The target was a DUF2750 domain-containing protein.

Target sequence: MADQVDQLGDDFEENYDIFIEDALATGCVWGLENEEGWALCASNDNDDVDVMPLWSQPEYAKAHCVEEWSSYEPVPISLEELLDDWLPGMHEDVILVGVNWNKDMEGPEVEPLDLLEDVDKYAAEAD

Starting minibinder sequence: QSKRLNSRRNLLNFLRFRWFLRRFFRENGIDIDEVSEEELKEIFEEFVEEVARKRGGLTPAMREALEAVREEMLEAYRERQAAAQ

The two are predicted to dock like this:
Amino acid sequence: MADQVDQLGDDFEENYDIFIEDALATGCVWGLENEEGWALCASNDNDDVDVMPLWSQPEYAKAHCVEEWSSYEPVPISLEELLDDWLPGMHEDVILVGVNWNKDMEGPEVEPLDLLEDVDKYAAEAD
Amino acid sequence: QSKRLNSRRNLLNFLRFRWFLRRFFRENGIDIDEVSEEELKEIFEEFVEEVARKRGGLTPAMREALEAVREEMLEAYRERQAAAQ
């Protein structure tokens, strides 16, 4: 069930748990950035909503740096910065978080404050 | 890839520096309505220096976004001053 994960599969709930567990263990998450800024996608399920994809390991993010995404590189965002700055601001501007999308760019799109709450819950339980 | 990249260049840097600037004003007790335009420009320069220090420098995308935030701030300030007269 909870295998060492070299690639993210189709169990989106598992990928979400891996995201939070890795972020707490390593202190950072990874987005894609190039010289023109951070990667941002339109939601597949919400026509009017932007989604910022984030990954818990640089290798998960790097797998997407092909074709039209080839100019992007994995760039870390510290967990402290994510929780204090990114998630609250994304909530204000109605930007969802794409969490640990698999190689086919499939996965959950979550509300930033829901992710923030879940990180707090996981951190409290890790003791 | 089934997902489409958003074509709005540098959007997240623009938004995050807008969020950071608001926080900077709040933490430093700065009331935009009580400063002159020249003071506001100096305050923004201090903000940019803090961003650069925390990040170890500024990338071209960061500089472009910061300039856009500066322009937005000054435009809003000037409109508020005009409305107050």

All structures and effects on binding reported here were computed, not measured.

The first trial made the binder edit R4L, and the variant was predicted to bind worse than the starting design. R4, in the binder's N-terminal loop, had formed a backbone-to-backbone hydrogen bond with target A42. Leucine could in principle make the same bond, and the variant could not be placed reliably on the target, so the contacts left the loss unexplained.

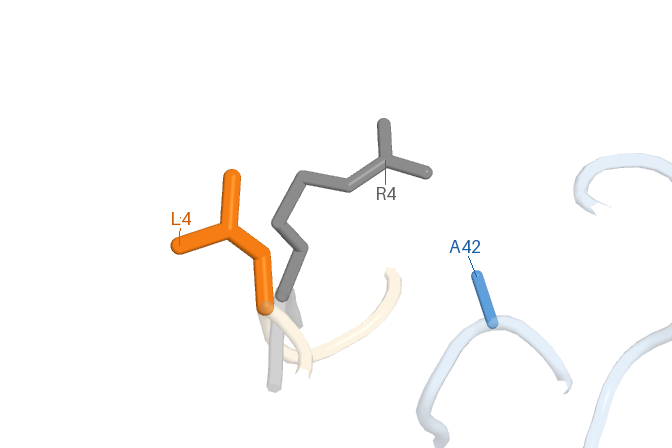
R4L beside target A42, with the old side chain in gray, the new one in orange and the target in blue. Each close-up shows one of several predicted models, with close polar atoms joined by dashes; only those that persist from model to model count as bonds in the text.

Bearing W19R in its first helix, the binder was predicted to bind less strongly. W19 had rested against target W86, G89 and M90 and hydrogen-bonded to target D93. No dependable pose emerged for the variant, but a flexible, charged arginine was probably a poor substitute for the broad indole ring.

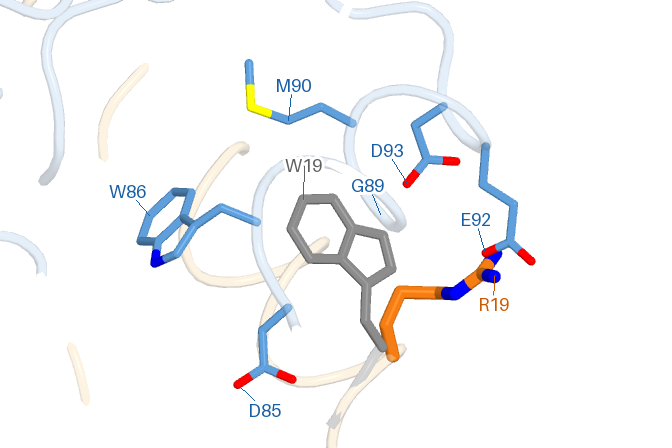
W19R laid onto the earlier design's pose, near target W86, G89, M90 and D93.

The variant combining Q1R and R4M showed poorer predicted binding. Binder Q1 had only grazed target M105, and the new contacts were uncertain. Both nonpolar replacements of R4 had now accompanied losses, suggesting that its charge suited this acidic target, although Q1R may also have contributed.

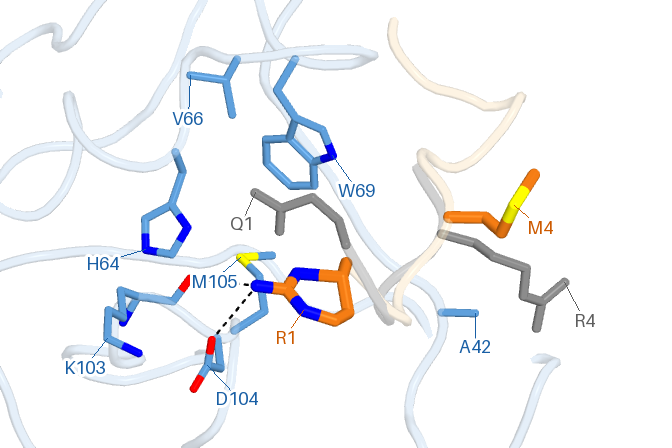
Q1R and R4M, with target residues including A42, W69 and M105.

The computed effect of N6F was detrimental. In the binder's loop, N6 had paired its backbone with target L40, lain against that residue and hydrogen-bonded to target D50. The variant's placement was unresolved; a phenyl ring cannot make the side-chain hydrogen bond and may have been too bulky.

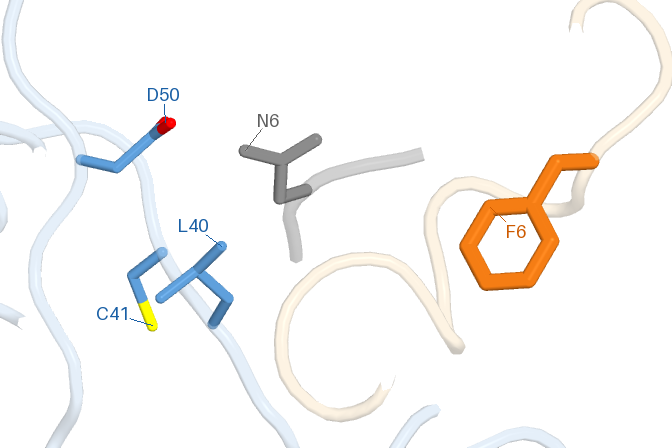
N6F laid onto the earlier design's pose, beside target L40, C41 and D50.

K3R was a predicted gain for binding, and this variant replaced the starting design as the running best. Like lysine, the arginine in the binder's loop sat against target C41, N44, W101 and M105 and formed a salt bridge with E109. It added a hydrogen bond to the backbone of target M105, so the extra donors of its guanidinium group probably accounted for the gain.

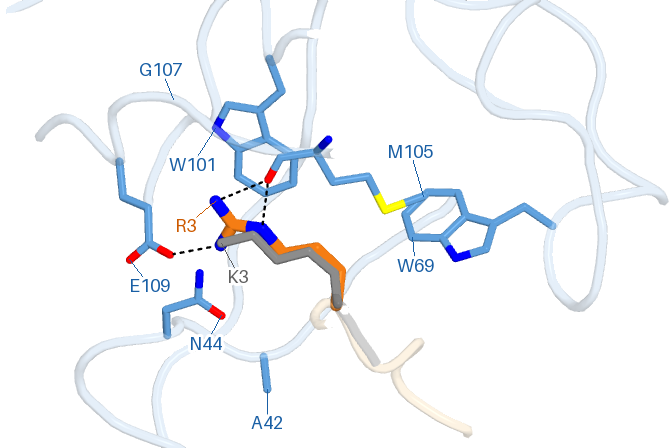
K3R among target N44, W101, M105, G107 and E109.

With R3K, L15N and R55E together, the binder was predicted to bind worse than the running best. The pose shifted, and binder K3 exchanged the site around target W101 for a salt bridge with target D47. Binder N15 lost the leucine's contact with target D93, while position 55, in the second helix, had no stable contact before or after. New contacts, including a backbone bond from binder L11 to target W38, apparently did not compensate for losses that extended to target A42, E68 and E36.

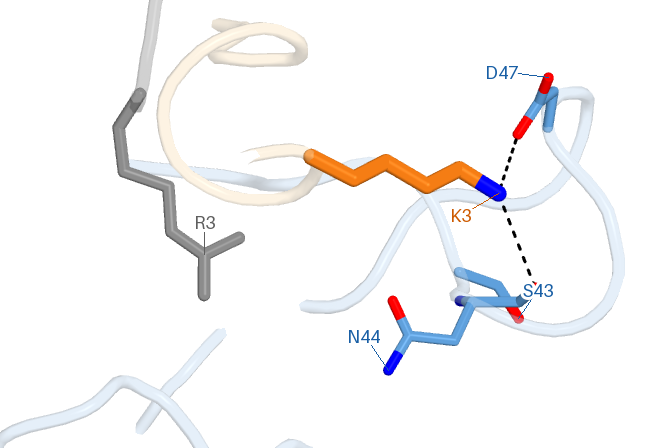
R3K with the old binder laid onto the new pose, near target S43, N44 and D47.

Carrying R9Y, the binder was expected to bind far less strongly. Its loop residue R9 had lain against target E36 and formed a salt bridge with it. The variant had no well-defined pose, but losing that charge pair to a neutral tyrosine was a plausible cause.

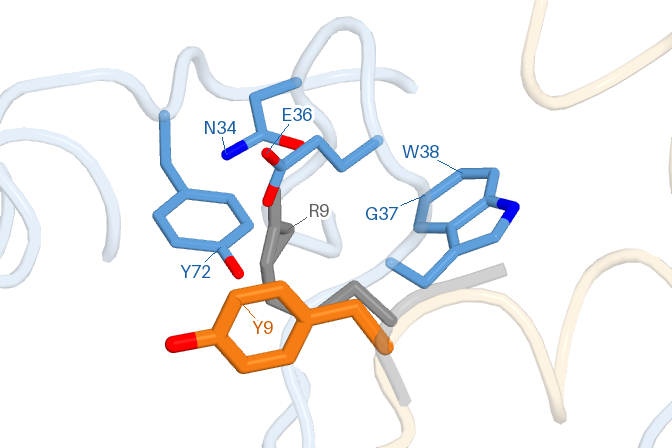
R9Y near target E36, G37 and W38.

The L15N variant, this time without other edits, showed much poorer predicted binding. In the binder's first helix, L15 had leaned on target D93. Where the asparagine would sit remained unclear, although the result suggested a need for a larger, nonpolar side chain, even beside an acidic residue.

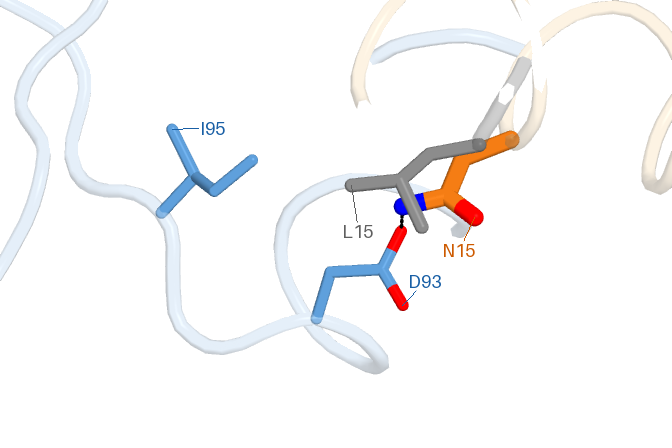
L15N beside target D93 and I95.

The modelled effect of S2Q with N6W was strongly detrimental. Binder S2 had only brushed target N44, whereas N6 had engaged target L40 and D50. The variant gave no trustworthy pose, and the edits could not be separated, but the result agreed with N6F in suggesting little room for an aromatic ring at position 6.

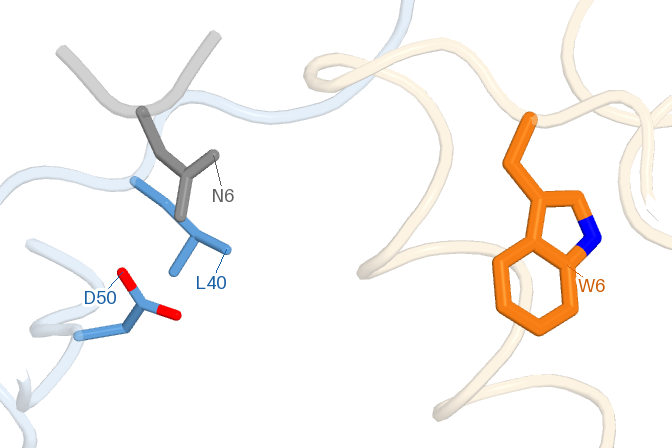
N6W laid onto the earlier design's pose, beside target L40 and D50.

Together, N6V, R8Y and F20A were a large predicted gain and were carried forward. Binder V6 kept the backbone bond to target L40, gave up the bond to D50 and nestled against L40, C41 and A42, a patch that plausibly suited a compact nonpolar residue. Binder Y8 made glancing contact with target E36, L40 and D50, where R8 had held no stable contact in the running best. In the first helix, A20 still met target D85, as phenylalanine had.

Elsewhere, binder R16 gained contact with target D85 and binder R18 formed a salt bridge with target D93. Binder W19 left target W86 and bonded to the backbone of target D84, while binder L5 and R9 lost packing against target A39 and E36, respectively. No single edit could be credited.

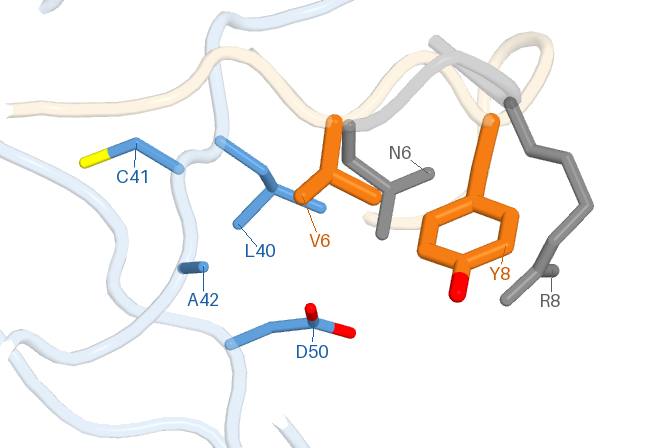
N6V and R8Y with target L40, C41, A42 and D50.

The next trial combined W19N, R23G and A61Y, and predicted binding was far worse. Binder W19 had bonded to target D84 and covered P88 and G89, while binder R23 had contacted D84 and formed a salt bridge with D85. A61, in the binder's third helix, had scarcely reached target E33. The variant could not be positioned with confidence. Removing two large interface side chains was a likely cause, and glycine may also have loosened the helix.

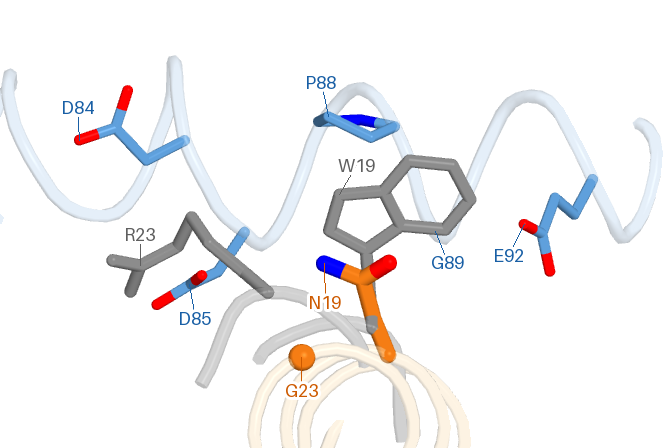
W19N and R23G near target D84, D85, P88 and G89.

Bearing Q1H, R3P and R22S, the binder was predicted to bind far less strongly. Binder P3 lost the arginine's whole network, including the salt bridge to target E109, and only skimmed target E68 and W69. Binder S22 lost the salt bridge to target E92, and H1 lost a marginal contact with target M105. The missing arginines probably mattered most, though neither was tested alone here.

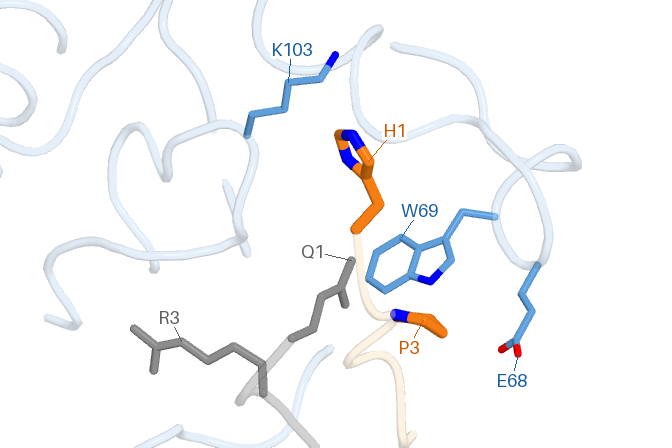
R3P and Q1H with the old binder laid onto the new pose, near target E68, W69 and K103.

The R23K variant showed much poorer computed binding. Lysine at this first-helix position kept the salt bridge to target D85 but lost the arginine's packing against target D84. Charge alone therefore seemed insufficient, although this small change in contacts only partly explained so large a loss.

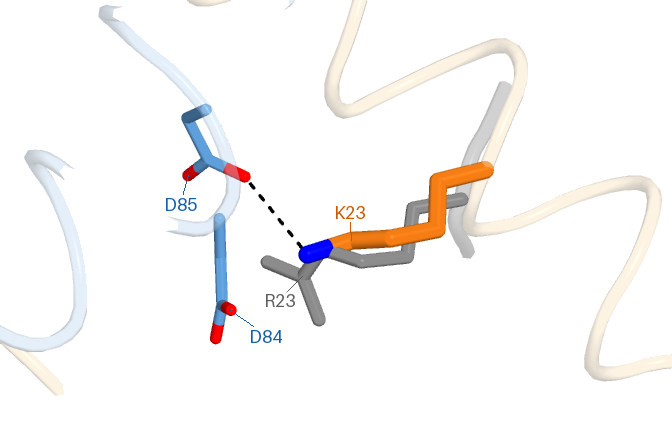
R23K beside target D84 and D85.

The predicted effect of Q1S with Y8R was favorable, and the variant became the running best. Binder S1, like glutamine, lay at the edge of target M105. The restored R8 lay along target L40 and formed a salt bridge with D50, replacing the tyrosine's loose contacts. That charge pair was the likelier source of the gain, which would imply that R8Y had not driven the earlier improvement.

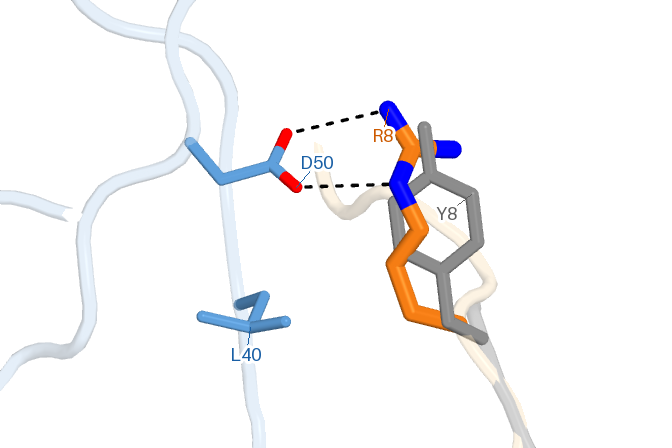
Y8R beside target L40 and D50.

With S2T and A61E, the binder was modelled as binding worse. Binder T2 traded a faint contact with target N44 for a hydrogen bond to the backbone of M105, and binder E61 met target E35, where alanine had grazed E33. Other contacts also appeared, but binder R3, L12 and R16 lost packing against target N44, M90 and D85, respectively. Those losses, or added negative charge near target glutamates, may have outweighed the gains.

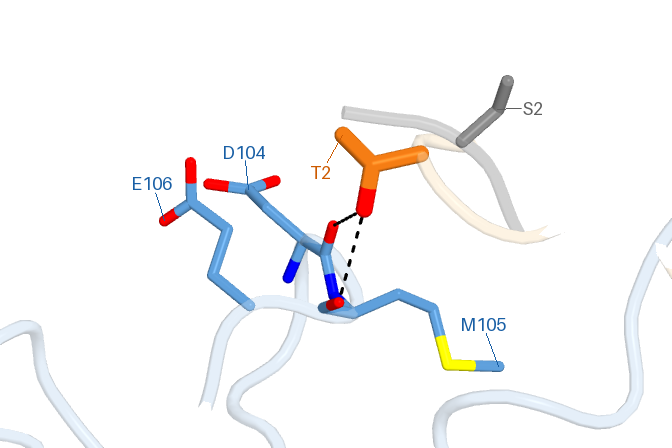
S2T near target D104, M105 and E106.

Carrying R22N, the binder was predicted to bind less strongly. R22, in its first helix, had formed a salt bridge with target E92. Asparagine made no lasting contact, presumably because it was both shorter and uncharged.

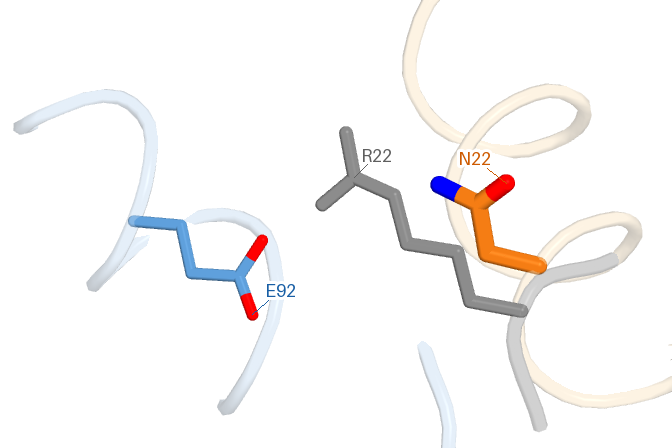
R22N beside target E92.

The best design overall came from the trial of Q1S with Y8R. It differed from the start by Q1S, K3R, N6V and F20A, had a confidently modelled interface and was predicted to bind far better.

Final sequence: SSRRLVSRRNLLNFLRFRWALRRFFRENGIDIDEVSEEELKEIFEEFVEEVARKRGGLTPAMREALEAVREEMLEAYRERQAAAQ

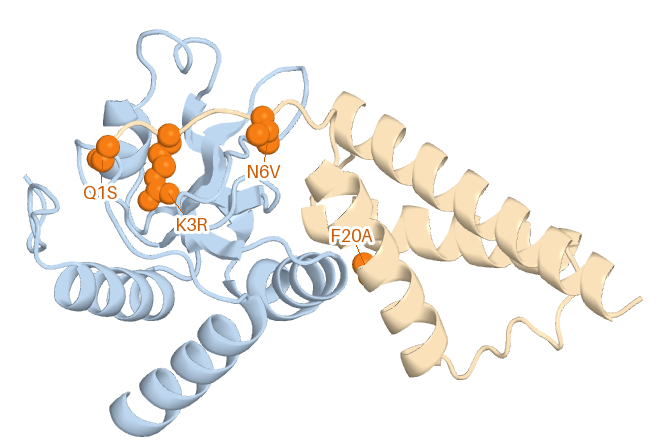
The final complex, with the target in pale blue, the binder in pale orange and the side chains that differ from the start as orange spheres.

The predictions favored a binder whose N-terminal loop paired its backbone with the target at binder positions 4, 6 and 10. Along that loop they favored arginine at 3, against target W101 and M105 and paired with E109, and arginines at 4 and 8, facing target D47 and D50. Compact nonpolar valine suited position 6, and binder L5 lay against target W69 and Y72.

In the first helix, the favored design placed leucine at 15 against target D93 and I95, tryptophan at 19 over target P88 and G89, and arginines at 22 and 23 opposite target E92 and D85. Alanine sufficed at 20. Binder L12 occupied a hydrophobic patch around target W38 and W86, and binder N13, R16 and R18 added polar contacts, though none of these was varied.

The predictions disfavored aromatic residues at binder positions 6 and 9, nonpolar replacements at 4, asparagine at 15 or 22 and loss of the ring at 19. At positions 3 and 23, even lysine was a poorer choice than arginine.